The target is a DUF3630 family protein from Niastella.

Target sequence: MILQTVNGYCEAVLMGVCDAALFHKTTEWLCEKIGITFKSKIEQAGSLVWQFQFEGAMMVLRYDPEAGIFICPAAFSQATGDDQAAFKKLAETLYAS

Starting minibinder sequence: DPSVTVEIDDDADAADIRLFLEAVLYFMRRRYRRFRRRLRRAGGGAGAAEARFERYLRARLRPILRAIQEQSPELEFDEDEDFDAIFN

This is the structural model for those sequences.
Amino acid sequence: MILQTVNGYCEAVLMGVCDAALFHKTTEWLCEKIGITFKSKIEQAGSLVWQFQFEGAMMVLRYDPEAGIFICPAAFSQATGDDQAAFKKLAETLYAS
Amino acid sequence: DPSVTVEIDDDADAADIRLFLEAVLYFMRRRYRRFRRRLRRAGGGAGAAEARFERYLRARLRPILRAIQEQSPELEFDEDEDFDAIFN
């Protein structure tokens, strides 16, 4: 499930407000379904940011307890054309699921 | 108070770590801006409450910056610039 919101960078909203259990299920699904491996991770005050690489581009999966679950290129507004293309392909893959 | 947990990938190079830092700064900036919006909606002029939250975020960011700097000594960043990016 994916929504695309663009204002200076590409972002996909996977889920609205939800609990962290759903985030962890989402990480398991991403590993199993699209074969990614998570890299650096941070948890702070109930929020989570997990990095992963997809087709040569770095992405972040983010959880915010007040907003939901999001994916975007790790470079945000500095994402290259290649980063944006990889992100769009990821979004298409998630939508087809 | 929830702890900060940071896990840096052993294979991360300097570019990967810079991208990770940018995600952290972006995330903290959004928390700060959300806090300010809530404060304005409550009618507060904000001074003390805003300063208190700013001190809280600085205390959360410094250990992360130290951990990143230790793993990537060649990475150039300025702590004051990072805080400025969050609060301004």

All structures and binding outcomes here are computed predictions, and none has been tested by experiment.

The first mutant changes binder aspartate 16 to glutamate and tyrosine 26 to phenylalanine. Predicted binding matches that of the starting design, which remains the baseline. On the first helix, Glu16 still touches target Met58 and adds a salt bridge to target Lys39. Phe26 gives up a hydrogen bond to target Tyr9 but keeps its ring against that residue and target Phe76. Either both mutations matter little or they cancel.

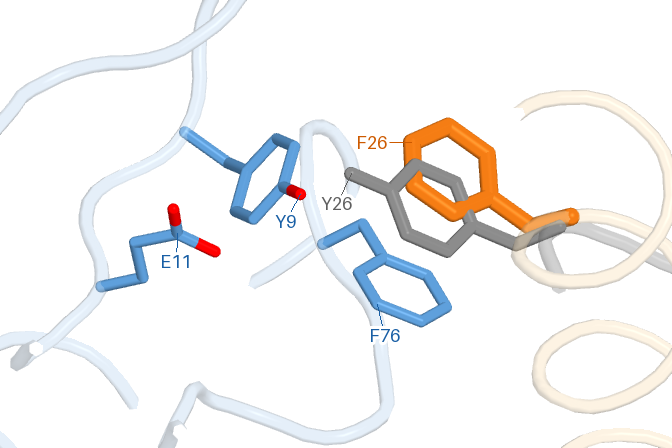
Tyrosine 26 to phenylalanine near target Tyr9, Glu11 and Phe76, with the old side chain gray, the new one orange and the target blue. Each close-up shows one of several predicted models, with close polar atoms joined by dashes; some don't hold up in repeat predictions, and the text doesn't count them.

Mutating proline 2 to phenylalanine is computed to be unfavorable. Pro2, in the binder's N-terminal loop, rests against target Ala45. The mutant cannot be placed reliably on the target, so its contacts offer no explanation.

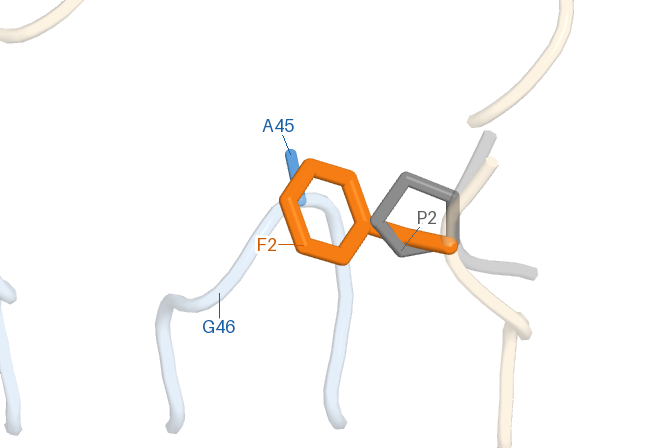
Proline 2 to phenylalanine, with target Ala45 and Gly46.

With serine 3 to tyrosine, glutamate 7 to asparagine and arginine 31 to tyrosine, predicted binding is much weaker. Ser3 and Arg31 only graze the target in the baseline, whereas Glu7, on the binder's first strand, pairs backbone to backbone with target Lys41. The mutant's position is uncertain, and no single mutation can be blamed.

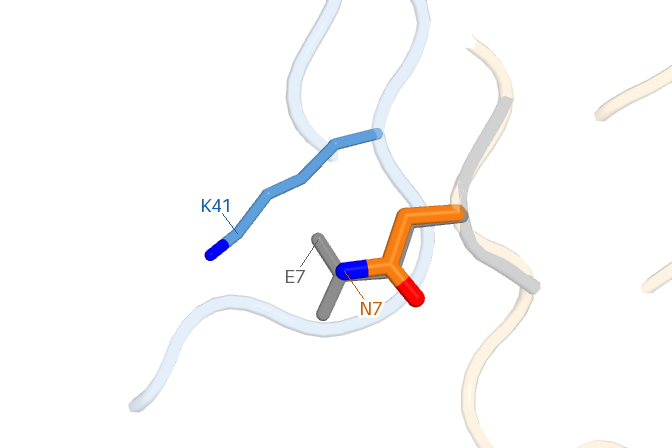
Glutamate 7 to asparagine, with target Lys41.

Changing leucine 19 to tryptophan and tyrosine 56 to isoleucine gives a poorer predicted binder. Leu19 lies against target Met58, Ala74 and Ala75, while Tyr56, on the second helix, just reaches target Ala45. Tryptophan may be too bulky for its site, but the pair yields no dependable model to show this.

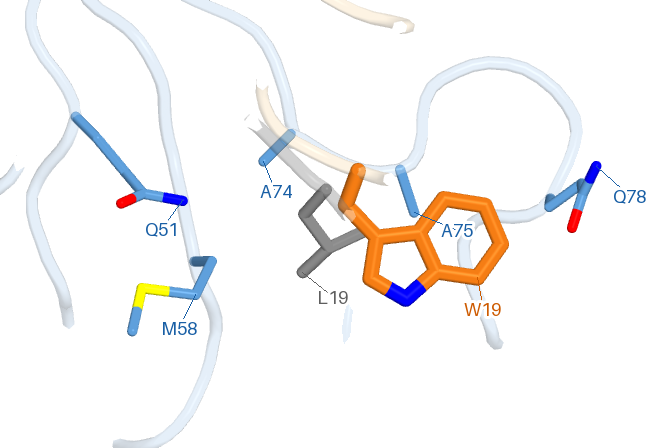
Leucine 19 to tryptophan, with target Gln51, Met58, Ala74 and Ala75.

Threonine 5 to lysine is expected to help, and this mutant becomes the baseline. The strand keeps its backbone hydrogen bond to target Glu43, and the longer side chain now lies along that glutamate, where a positive charge plausibly suits it. Binder Glu7 also gains a salt bridge to target Lys41, although binder Arg34 loses its bridges to target Asp64 and Glu66.

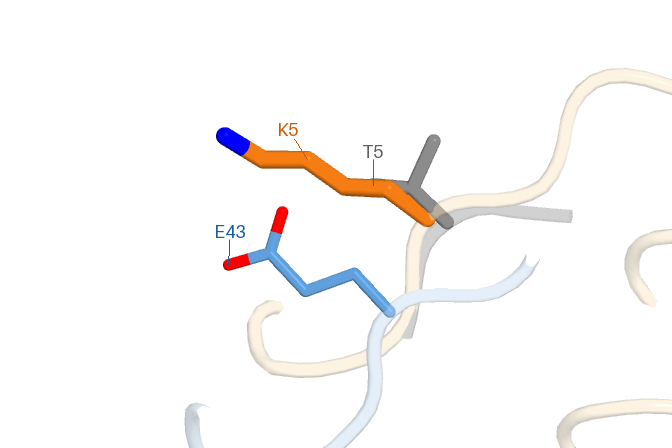
Threonine 5 to lysine, with target Glu43.

Leucine 19 to methionine leaves predicted binding about the same, and the baseline stands. Both side chains contact target Ala74 and Ala75, which suggests that this patch accepts either medium-sized nonpolar residue.

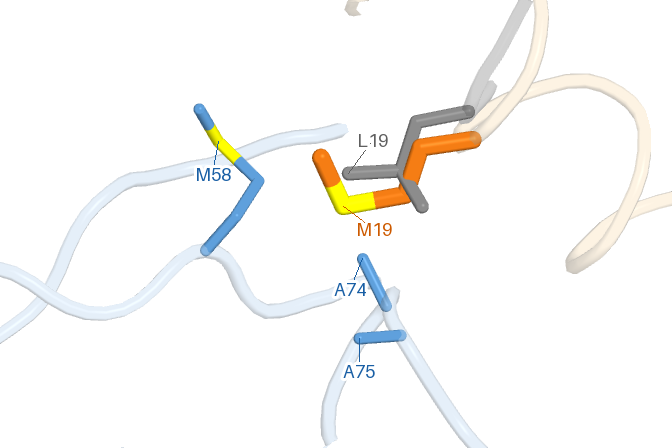
Leucine 19 to methionine, with target Met58, Ala74 and Ala75.

The arginine 31 to phenylalanine mutant is predicted to bind far more weakly. In the current baseline, Arg31 hydrogen bonds to target Ser47 and the backbone of target Ala45. Phenylalanine touches Ala45 but can form neither bond, so the position probably needs a polar side chain.

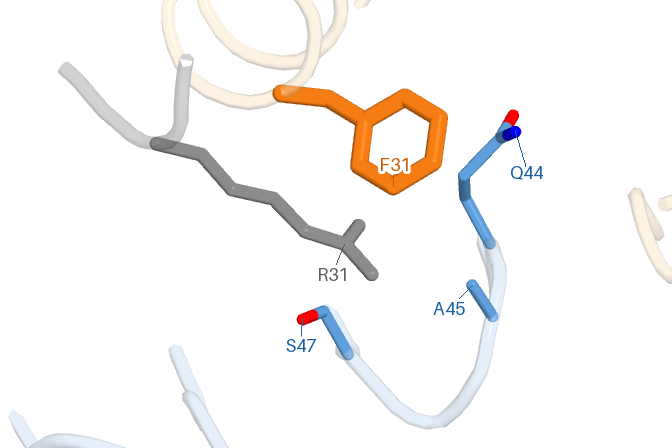
Arginine 31 to phenylalanine, with target Gln44, Ala45 and Ser47.

Tyrosine 26 to proline is computed to be highly unfavorable. Proline still touches target Tyr9 and Phe76, but the tyrosine's hydrogen bond, now to target Asn7, is lost and neighboring contacts shift. Since phenylalanine was tolerated earlier, the likelier causes are loss of the ring and distortion of the helix by a residue with no backbone NH.

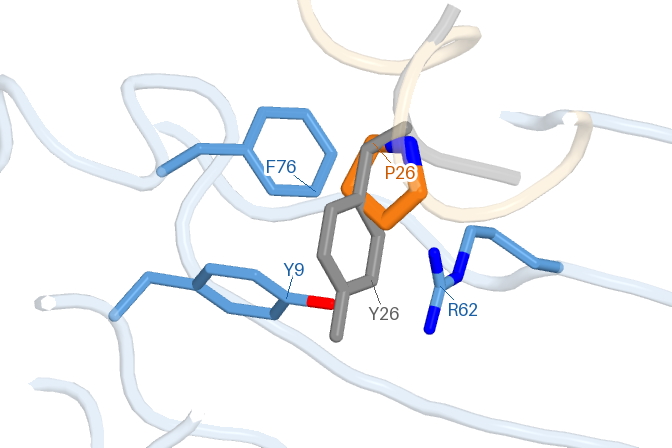
Tyrosine 26 to proline, with target Tyr9, Arg62 and Phe76 and the old binder laid onto the new pose.

When phenylalanine 27 and arginine 31 both change to glutamine, predicted binding is much stronger, and the pair joins Lys5 in the baseline. Phe27 lay against target Val49, Val60, Arg62 and Phe76. Gln27 stays in touch with Val49 and Arg62 and adds hydrogen bonds to Arg62 and the backbone of target Tyr63, while Gln31 preserves the bond to target Ser47. The amides appear to suit this partly polar surface, though their separate contributions are unknown.

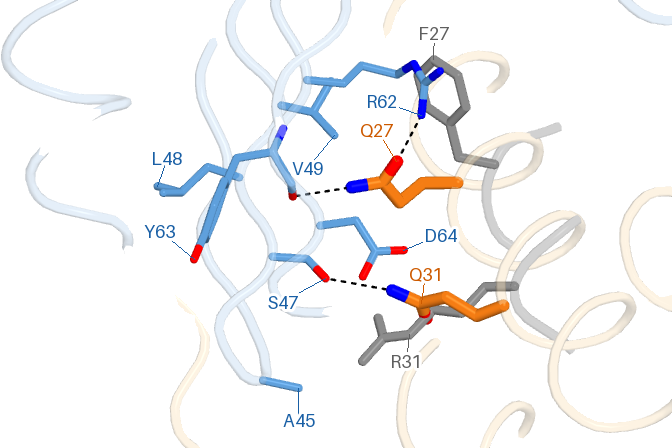
Phenylalanine 27 and arginine 31 to glutamine, with target Ser47, Val49, Arg62 and Tyr63.

Aspartate 13 to threonine is computed to be neutral and is not kept. Neither side chain makes lasting contact with the target from this loop.

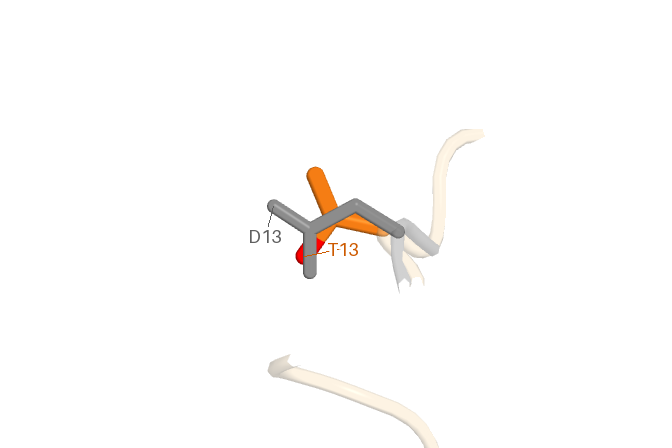
Aspartate 13 to threonine, with no target residue close enough to be drawn.

Combining serine 3 to tyrosine, valine 4 to arginine and isoleucine 8 to tyrosine produces a far poorer predicted binder. Val4 sits against target Ile42 and Gln44, and the other positions only brush the target. Larger residues flanking the binder's strand could disturb its pairing, but the mutant's placement is too uncertain to tell.

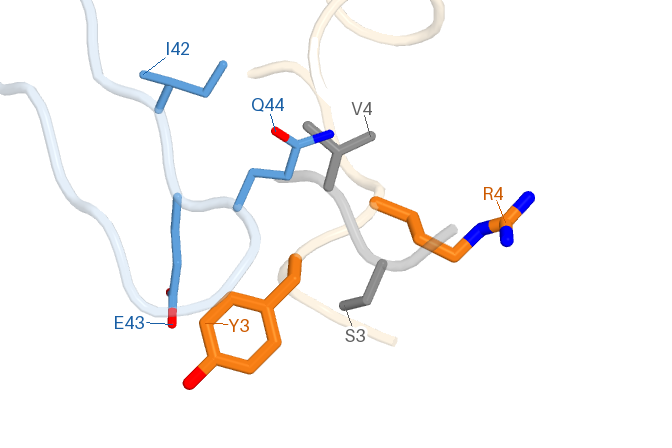
Serine 3 to tyrosine and valine 4 to arginine, laid onto the baseline pose, with target Ile42, Glu43 and Gln44.

The mutant carrying leucine 19 to glutamate, phenylalanine 20 to leucine and valine 24 to glutamine is predicted to bind more tightly, and all three mutations enter the baseline. Glu19 still meets target Ala74 and Ala75, and Gln24 still meets target Ile42. Leu20 covers target Ser40, Lys41, Ile42 and Gln51 as phenylalanine did, but no longer reaches target Val49. With no new contacts at these positions, the gain is unexplained.

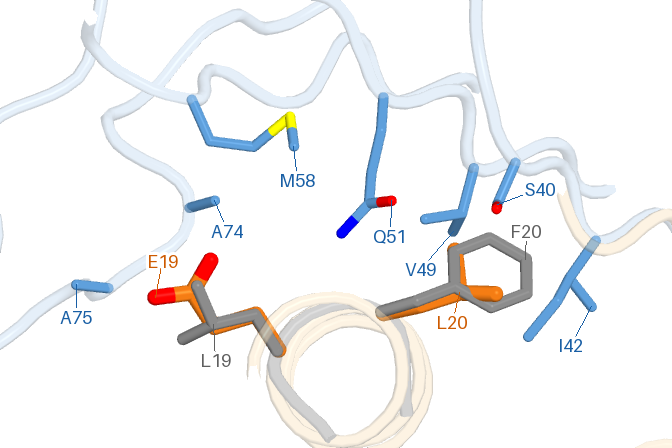
Phenylalanine 20 to leucine and leucine 19 to glutamate, with target Ser40, Ile42, Gln51, Ala74 and Ala75.

Alanine 23 to phenylalanine with arginine 60 to asparagine makes little difference to predicted binding, so the baseline holds. Phe23 extends the alanine's contact with target Val60 and Phe76 to target Val49, Arg62 and Cys72. On the second helix, Asn60 still hydrogen bonds to target Gln44 but loses the backbone bond to it and the contact with target Ala45. Gains and losses may offset each other.

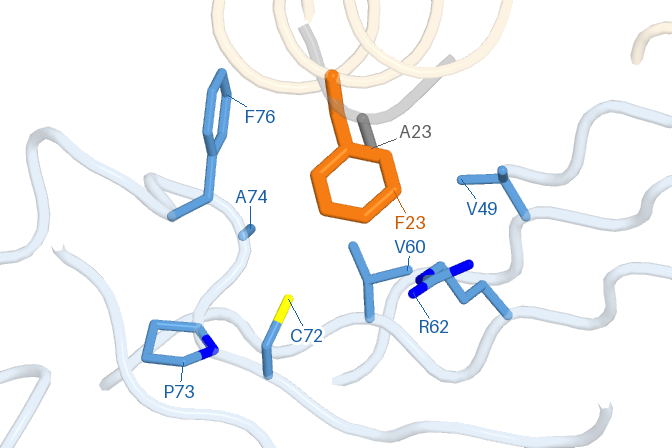
Alanine 23 to phenylalanine, with target Val49, Val60, Arg62, Cys72 and Phe76.

Glutamine 24 to lysine, together with arginines 34 and 38 to histidine, is expected to hurt. Lys24 keeps the contact with target Ile42. The shorter, mostly uncharged histidines give up the salt bridges that Arg34 makes in this baseline to target Asp64 and Glu66, and that Arg38 makes to Glu66. Binder Gln27 also loses its hold on target Arg62, so several causes are possible.

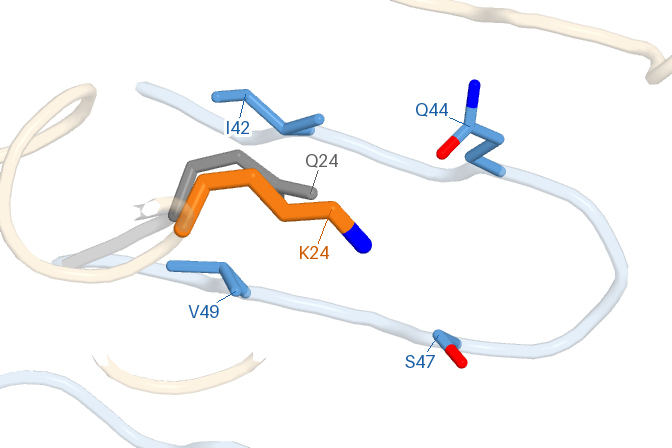
Glutamine 24 to lysine, with target Ile42, Gln44, Ser47 and Val49.

Predicted binding is much weaker with arginine 38 to isoleucine and isoleucine 64 to histidine. Isoleucine cannot replace the salt bridge from Arg38 to target Glu66, and histidine puts a polar ring where Ile64 meets target Ile42 and Gln44. Either could matter, but no reliable arrangement of the complex emerges.

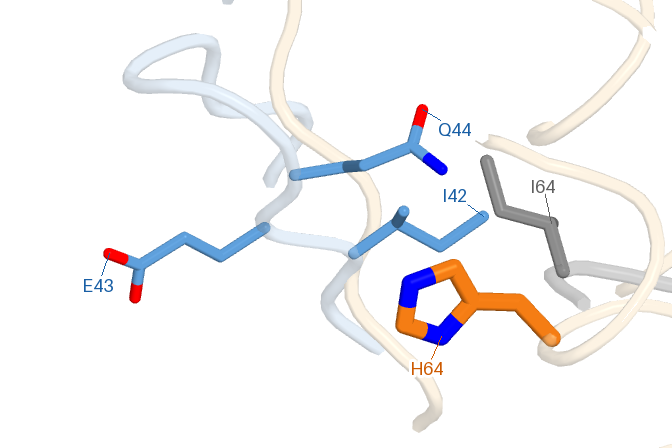
Isoleucine 64 to histidine, laid onto the baseline pose, with target Ile42, Glu43 and Gln44.

On its own, aspartate 16 to glutamate has essentially no effect on predicted binding and is not adopted. Both residues touch target Met58 and make a backbone hydrogen bond with target Gln51, so the extra length seems to add nothing.

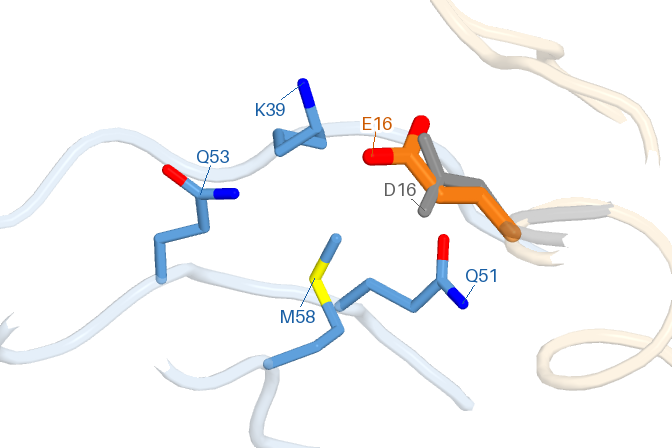
Aspartate 16 to glutamate, with target Lys39, Gln51 and Met58.

The combination of isoleucine 8 to valine, aspartate 16 to asparagine and arginine 60 to leucine is predicted to bind much more weakly. Position 8 remains peripheral, and Asn16 loses target Met58 and only skims target Gln51. Leu60 keeps the backbone bond to target Gln44 but lacks the side-chain bond that both arginine and asparagine provide, which may contribute. Binder Ile64 also parts from target Ile42.

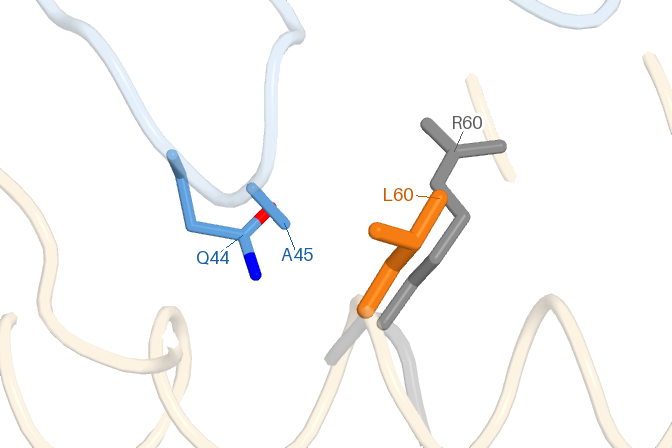
Arginine 60 to leucine, with target Gln44 and Ala45 and the old binder laid onto the new pose.

Aspartate 9 to glutamate with alanine 23 to proline is computed to be strongly unfavorable. Glu9 retains the salt bridge to target Lys39 and the backbone bond with target Ser40. Pro23 still touches target Val60 and Phe76, but one helical turn away, binder Gln27 loses its hydrogen bonds to target Arg62 and Tyr63. Distortion of the helix by proline is the likelier cause, although it is not tested alone.

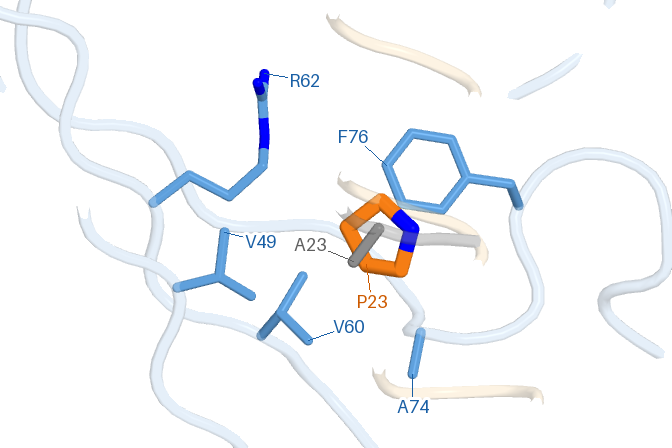
Alanine 23 to proline, with target Val49, Val60, Arg62 and Phe76.

With aspartate 16 to asparagine and arginine 34 to glutamate, predicted binding is roughly unchanged, and the baseline stays. Asn16 keeps the backbone bond with target Gln51 but loses target Met58, while Glu34 forfeits the salt bridges to target Asp64 and Glu66. Those bridges therefore look dispensable, and Asn16 and the loss of Arg34 are each unlikely to explain the earlier predicted declines alone.

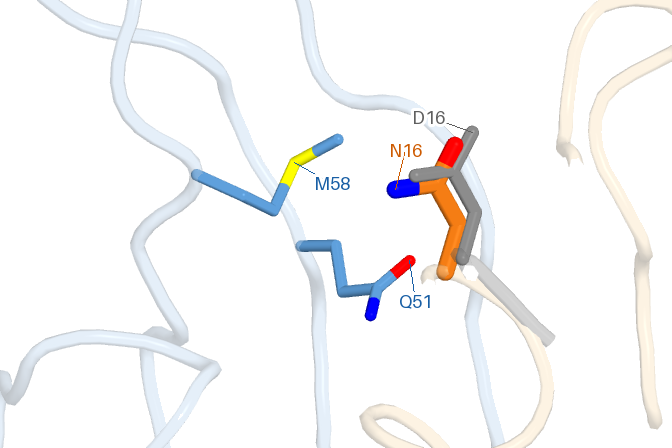
Aspartate 16 to asparagine, with target Gln51 and Met58.

The best design overall carries threonine 5 to lysine, leucine 19 to glutamate, phenylalanine 20 to leucine, valine 24 to glutamine, phenylalanine 27 to glutamine and arginine 31 to glutamine. It has a confidently modelled interface and is predicted to bind far more tightly than the starting design.

Final sequence: DPSVKVEIDDDADAADIRELLEAQLYQMRRQYRRFRRRLRRAGGGAGAAEARFERYLRARLRPILRAIQEQSPELEFDEDEDFDAIFN

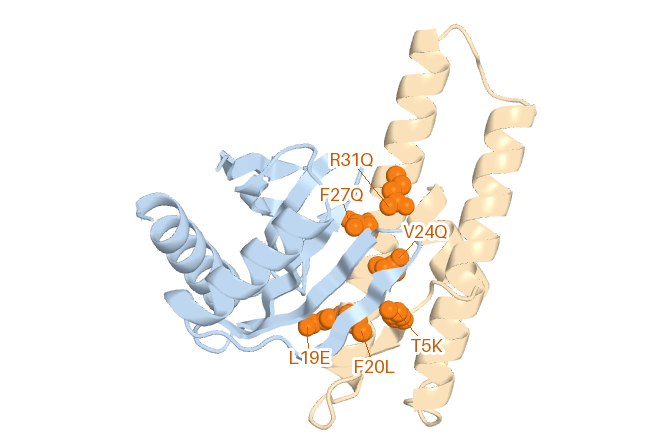
The final complex, with the target pale blue, the binder pale orange and the side chains that differ from the start as orange spheres.

The predictions favor a binder that pairs a strand with target Lys41 to Glu43 and complements the nearby charges, with lysine at binder position 5 and acidic residues at 7 and 9. Along the first helix, they favor leucine at 20 against target Ile42, an aromatic ring at 26 against target Tyr9 and Phe76, and glutamines at 27 and 31 to hydrogen bond with target Arg62, Tyr63 and Ser47. Glu19 and Gln24 are supported only as a set with Leu20. A polar residue at 60 near target Gln44, nonpolar Ile64 against target Ile42, and Arg38 facing target Glu66 appear worth keeping, though none is tested alone. Binder positions 13, 16 and 34 look tolerant of change. The predictions argue against proline within the first helix, an aromatic residue at 31 and, more tentatively, bulky substitutions around the N-terminal strand.